# Side-chain substitutions in a minibinder against a HEAT repeat protein

Our target, from a HEAT repeat-containing protein of Persephonella: MFKKHNPDEEYHIKRFNDFDEARIFIEDMNRDKELTIAAIDYMISHKEYYFLLKNLYRHIKEKNLRREIFEYALLSLDICPKREEDIKIIMEILQMKNSFSEDMVEFLKGCSCQLKDFILGLLENKDPYIRKNAVSILMHCPDEKTKNKIKLLIKKEESSEVKDEMRKFLDIVND

Our starting binder, 64 residues long: RRELRRLRRRLRRIQRELNRRGPNRREVRRELRELLRELIRQAGSPEYEEIVEEFRRAFKRLFR

Predicted complex (target, then binder):
Amino acid sequence: MFKKHNPDEEYHIKRFNDFDEARIFIEDMNRDKELTIAAIDYMISHKEYYFLLKNLYRHIKEKNLRREIFEYALLSLDICPKREEDIKIIMEILQMKNSFSEDMVEFLKGCSCQLKDFILGLLENKDPYIRKNAVSILMHCPDEKTKNKIKLLIKKEESSEVKDEMRKFLDIVND
Amino acid sequence: RRELRRLRRRLRRIQRELNRRGPNRREVRRELRELLRELIRQAGSPEYEEIVEEFRRAFKRLFR
Repeated sequence: MFKKHNPDEEYHIKRFNDFDEARIFIEDMNRDKELTIAAIDYMISHKEYYFLLKNLYRHIKEKNLRREIFEYALLSLDICPKREEDIKIIMEILQMKNSFSEDMVEFLKGCSCQLKDFILGLLENKDPYIRKNAVSILMHCPDEKTKNKIKLLIKKEESSEVKDEMRKFLDIVND
Repeated sequence: RRELRRLRRRLRRIQRELNRRGPNRREVRRELRELLRELIRQAGSPEYEEIVEEFRRAFKRLFR
């Protein structure tokens, strides 16, 4: 099926044992990309999700985060962040409407059921970009409650792009 | 260069698995993460950007 990496390739992977060591490469993700990857591994294995997310967001705002580093962090997250503080960071990233927002939307499709109440709330966001992406994410966890809510909302939806996405959702779930 | 060809072959295998009915998404996610780690080490070559775009197509399909 898959060819696995041989163990020799893994011998070169840096591994931190101390928060303060790893922290340096999270607070400055441009110092050393391999050590930043190892530091991301450290933060996730020690459940430092908020610390990781807020620093990723700060680097995005400062326009000094490589997209691939963000994608590595998203692939490494082994949970769907549910805490209010994490959700606030996720919302901030979505509102930026850039490539990092696009990556976040894809990640959230994998969390659609676990974060459904949060995503349902986005259907009434003032920003049509947010509403459209909320519909796209909900396609990955359709249910009758969501279907009924979208049927009501589409009647008063003003954005043609969001309406089109809502029609796609309804076409999928009416089967 | 040789390493980029190996990474591209791994990526193509991952894409084939994602196109299967009922792919093992947890295993694919792990393999994509490891592939991306190695790909980041290769940054700066012309082939890098092409492979990154292929990676992103797999990334999008992983979460479906």

The site was mostly helical. At its centre, the target's Y72 and L75 offered hydrophobic surface beside acidic E68 and E71. K33, E34, I37 and D41 lay on one flank, with E106, F107 and H140 on the other. The binder met this surface with its second and third helices.

Every structure and outcome you will meet here was computed, not measured. Each trial started from the best design so far and was judged against it.

## L36I

We began with L36I, which compromised the predicted affinity. In the binder's second helix, leucine had rested against the target's E68, E71 and Y72. Isoleucine lost E71, perhaps because branching near the backbone fitted this spot poorly. Leucine stayed.

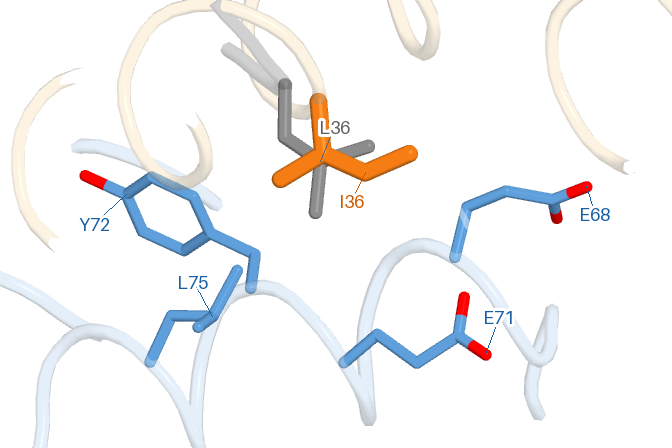
L36I beside the target's E68, E71, Y72 and L75, with the old side chain gray, the new one orange and target residues blue. Each close-up shows one of several predicted models, with close polar atoms joined by dashes; the text follows the consensus of the predictions, so the two can differ.

## R56A

The R56A variant was predicted to bind about as well as the best design so far. This third-helix arginine had formed salt bridges with the target's E68 and E71, while sitting near positively charged R67. Alanine gave up both attraction and repulsion, and new bridges elsewhere, including binder E49 to target R66, may have compensated. It was not adopted.

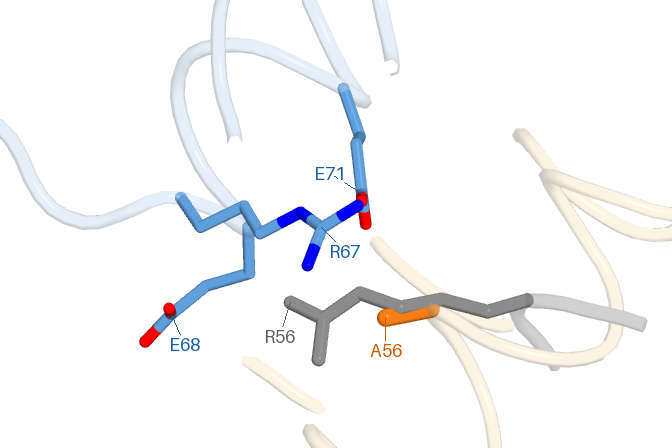
R56A with the target's R67, E68 and E71.

## R41M

With R41M, the complex was expected to form more readily. Late in the second helix, arginine had paired with the target's E34. Methionine surrendered that salt bridge but lay against both E34 and K33. Covering their hydrocarbon stems may have been worth more than an exposed ion pair. M41 was carried forward.

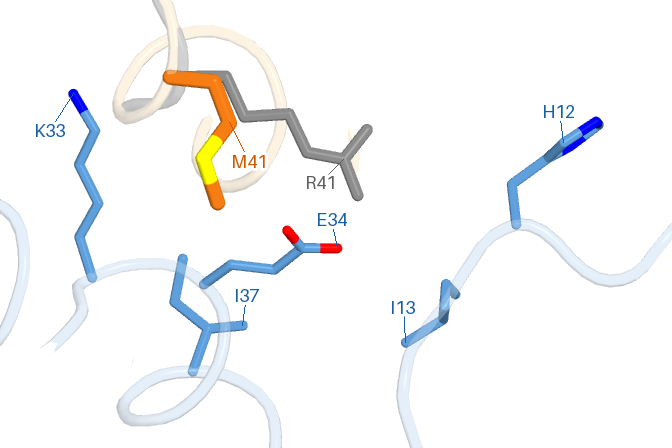
R41M near the target's K33, E34 and I37.

## F63Y

Introducing F63Y improved the computed affinity. At the end of the third helix, the ring kept the target's E106, F107 and G110 but left L75, while binder I40 gained a backbone hydrogen bond to target R66. A hydroxyl might suit this partly polar edge, although it showed no hydrogen bond of its own. Y63 joined M41 in the best design so far.

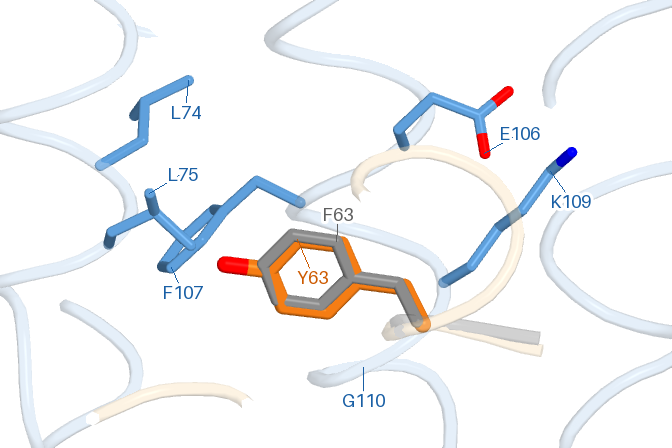
F63Y among the target's L75, E106, F107 and G110.

## R37Y

The R37Y variant was predicted to bind far less avidly. From the second helix, arginine had made a salt bridge to the target's D41 and a hydrogen bond to Y72. Tyrosine lost both, reaching instead to target Y11, I13 and E34. Those contacts apparently could not replace arginine's, so arginine remained.

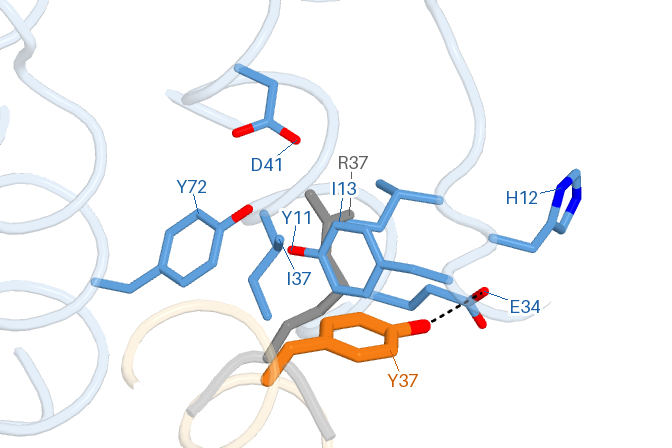
R37Y with the target's Y11, I13, E34, I37, D41 and Y72.

## R64Q

After R64Q, the complex was expected to form as readily as before. The binder's terminal arginine had leaned on the target's H140, which glutamine hardly reached. That peripheral contact seemed to contribute little, and we kept the previous design.

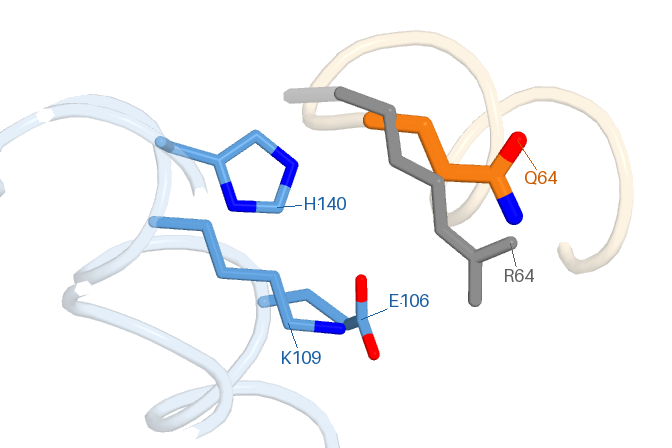
R64Q near the target's E106, K109 and H140.

## R13D

R13D lowered the predicted affinity and was dropped. Neither side chain made steady target contact from the binder's first helix, so direct contacts cannot explain this. Elsewhere, binder I40 lost its bond to target R66, and binder R64 left H140. Reversing a charge may have acted at a distance on the acidic site.

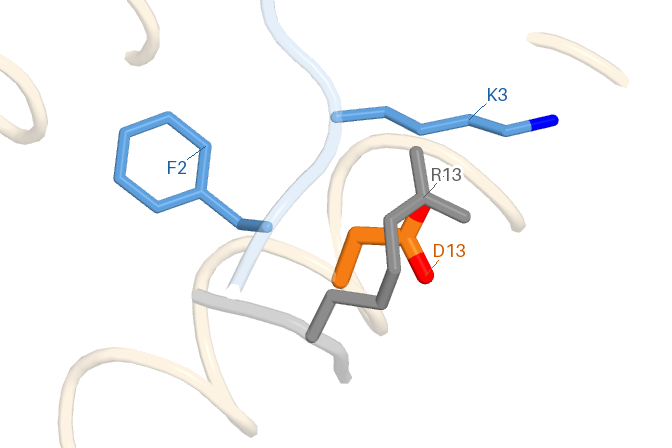
R13D with the target's F2 and K3.

## R56K

The R56K variant was modelled as binding far less avidly and was discarded. Lysine lost the bridges to the target's E68 and E71 yet stayed near R67. Since alanine had been tolerated, albeit in the starting design, lost bridges alone seem insufficient. Keeping the repulsion without the attraction may have been the trouble.

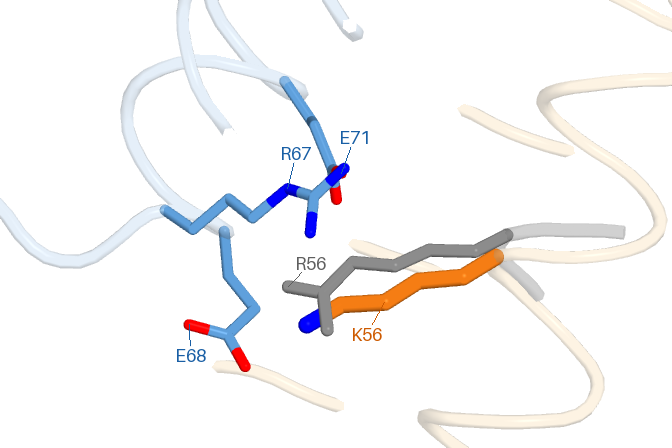
R56K facing the target's R67, E68 and E71.

## R37V

With R37V, the complex was expected to form much less readily. Valine touched the target's Y11, I37 and Y72, but could neither pair with D41 nor hydrogen-bond to Y72. Taken with tyrosine, this suggested that packing alone could not stand in for arginine's long, charged side chain. R37 stayed.

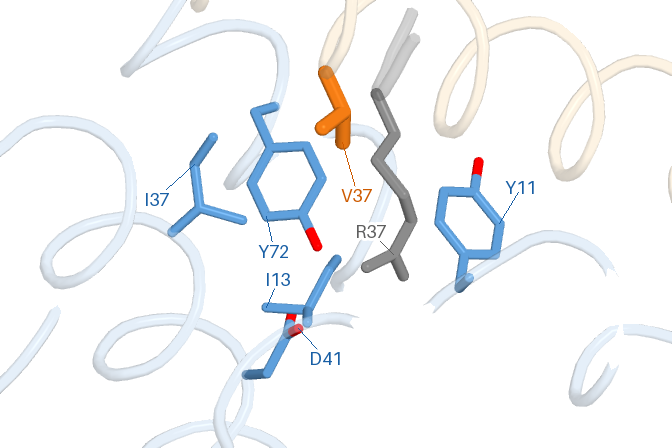
R37V with the target's Y11, I37, D41 and Y72.

## R33K

R33K conserved the predicted affinity. In the binder's second helix, arginine had lain across the target's Y72, L75 and S76. Lysine let go of L75 but found a salt bridge with D41, plausibly an even trade. It was not carried forward.

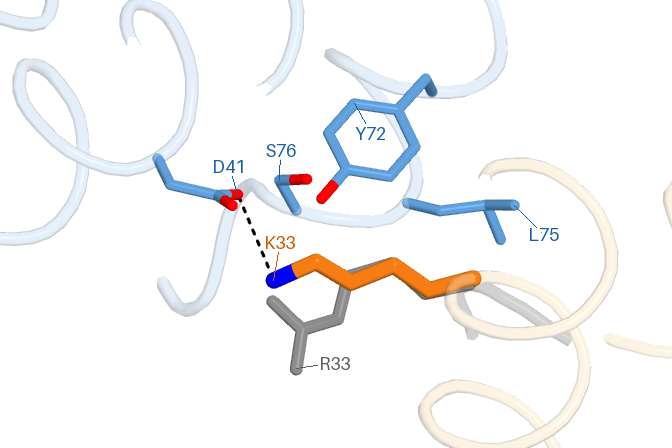
R33K beside the target's D41, Y72, L75 and S76.

## F59H

The F59H variant was predicted to bind about as well as the best design so far. From the third helix, phenylalanine had touched the target's L75, D103 and E106. Histidine held on to L75, while backbone hydrogen bonds appeared elsewhere. A smaller, more polar ring seemed adequate, but phenylalanine stayed.

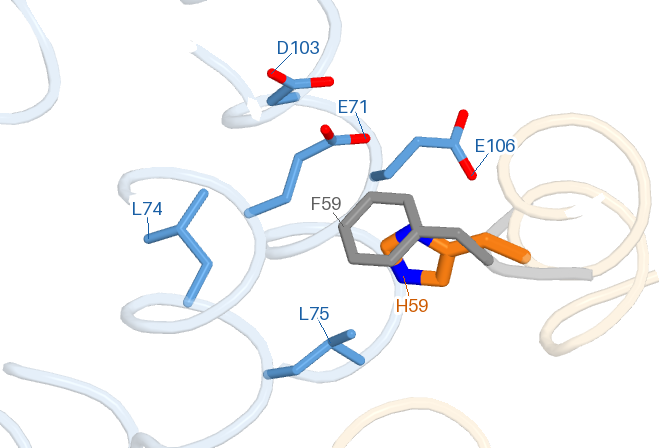
F59H with the target's L75, D103 and E106.

## R64Y

With R64Y, the complex was expected to form just as readily. Tyrosine rested on the target's H140 as arginine had. Together with glutamine, it suggested a terminus fairly indifferent to charge and shape. It was not adopted.

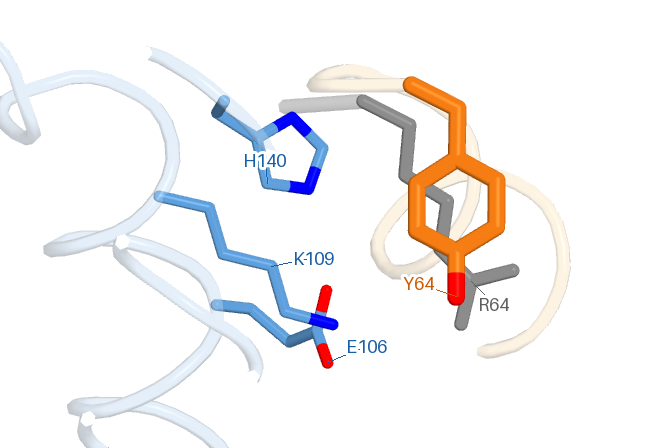
R64Y near the target's E106, K109 and H140.

## L32V

L32V severely compromised the computed affinity and was rejected. In the second helix, both side chains touched the target's L75, though binder Y63 now lost target F107 and binder I40 lost R66. The local contacts leave so large a drop unexplained. Valine is shorter and less comfortable in helices, so it may have unsettled the binder.

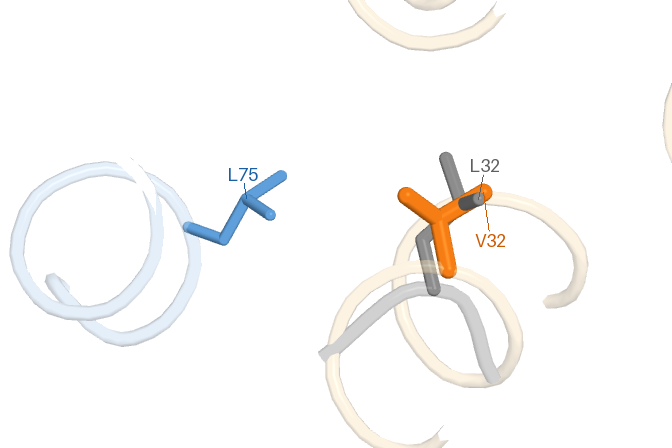
L32V against the target's L75.

## L36N

The L36N variant was predicted to bind far less avidly. No reliable bound structure emerged, so we cannot say what replaced leucine's contacts with the target's E68, E71 and Y72. Asparagine is polar and isoleucine differently shaped, suggesting that both leucine's hydrophobicity and its fit mattered. L36 remained.

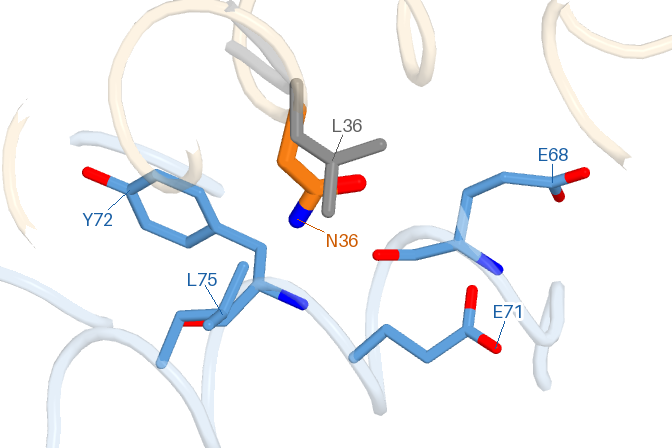
L36N laid onto the earlier design's pose, with the target's E68, E71, Y72 and L75.

## R33G

With R33G, the complex was expected to form less readily. Glycine lost the target's S76 and only grazed Y72 and L75. Since lysine had served, this position probably needed a long side chain covering Y72, and glycine may also have loosened the helix. We kept arginine.

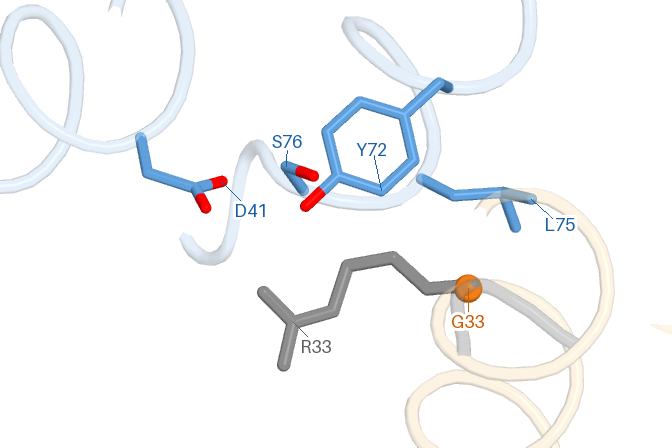
R33G near the target's D41, Y72, L75 and S76.

## Q42N

Q42N weakened the predicted affinity and was set aside. In the loop after the binder's second helix, glutamine had just brushed the target's K33, while the shorter asparagine made no steady contact. Nearby, binder I40 lost its bond to target R66. These small shifts offer no firm explanation.

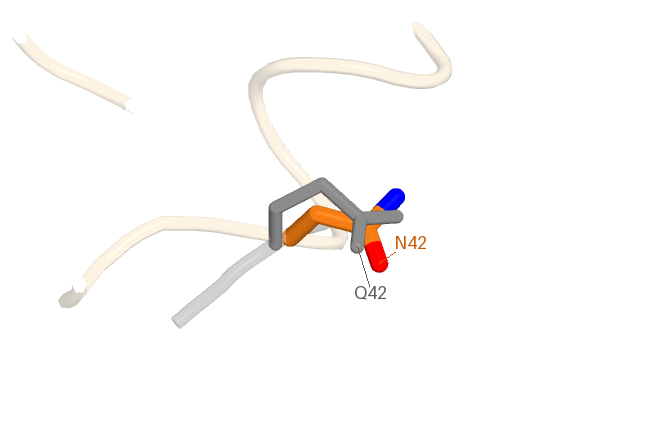
Q42N, with no target residue close enough to be drawn.

## V52L

The V52L variant was expected to bind about as well as the best design so far. Both side chains sat against the target's E68 from the third helix. There was apparently room for extra bulk but no reward for it, and valine stayed.

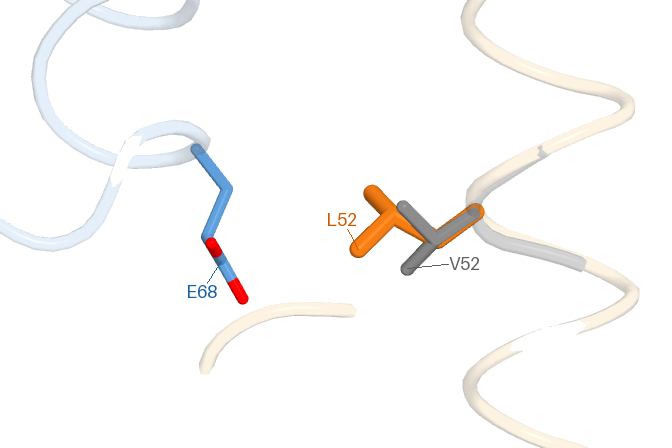
V52L against the target's E68.

## R56L

With R56L, the complex was predicted to form less readily. Leucine lay against the target's R67 without bridging to E68 or E71. Across the variants here, a sizeable side chain near R67 seemed costly unless it also engaged those acids, whereas little alanine stayed mostly clear. Arginine was retained.

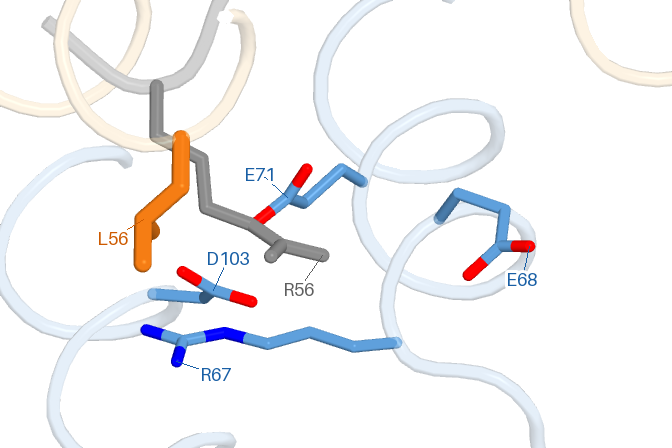
R56L with the target's R67, E68, E71 and D103.

## What this target wants

The best design overall carried R41M and F63Y. It was predicted to bind better than the start, with a confidently modelled interface.

Its sequence: RRELRRLRRRLRRIQRELNRRGPNRREVRRELRELLRELIMQAGSPEYEEIVEEFRRAFKRLYR

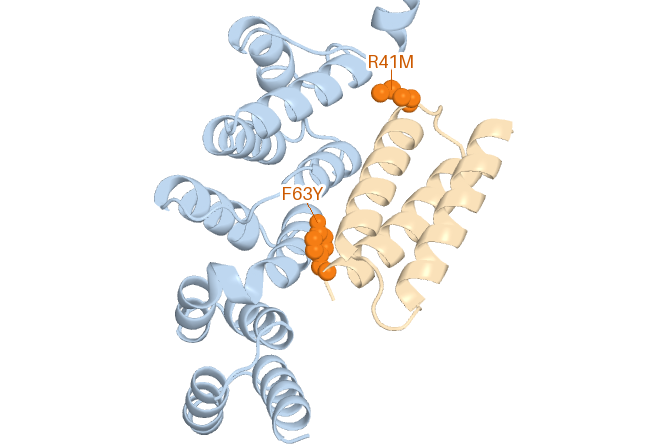
The whole final complex, with the target pale blue, the binder pale orange and side chains that differ from the start as orange spheres.

So what do the predictions favor? At the centre, they favor leucines at binder positions 32 and 36, against the target's L75 and Y72. They favor arginine at 37, engaging target D41 and Y72, and a long side chain, arginine or lysine, at 33. On the flanks, they prefer methionine at 41, over target K33 and E34, and tyrosine at 63, beside target E106 and F107.

At binder position 56, arginine suited the target's E68 and E71, and alanine was tolerated in the starting design. Positions 52, 59 and 64 accepted the alternatives tried. Binder R29, I40, Y48 and F55 also lined the interface but were never varied.

The predictions argue against shortening or reshaping the central leucines, giving up arginine at 37, or placing glycine at 33 or lysine or leucine at 56. Even positions with little or no target contact deserve care, since aspartate at 13 and asparagine at 42 both weakened the modelled binding.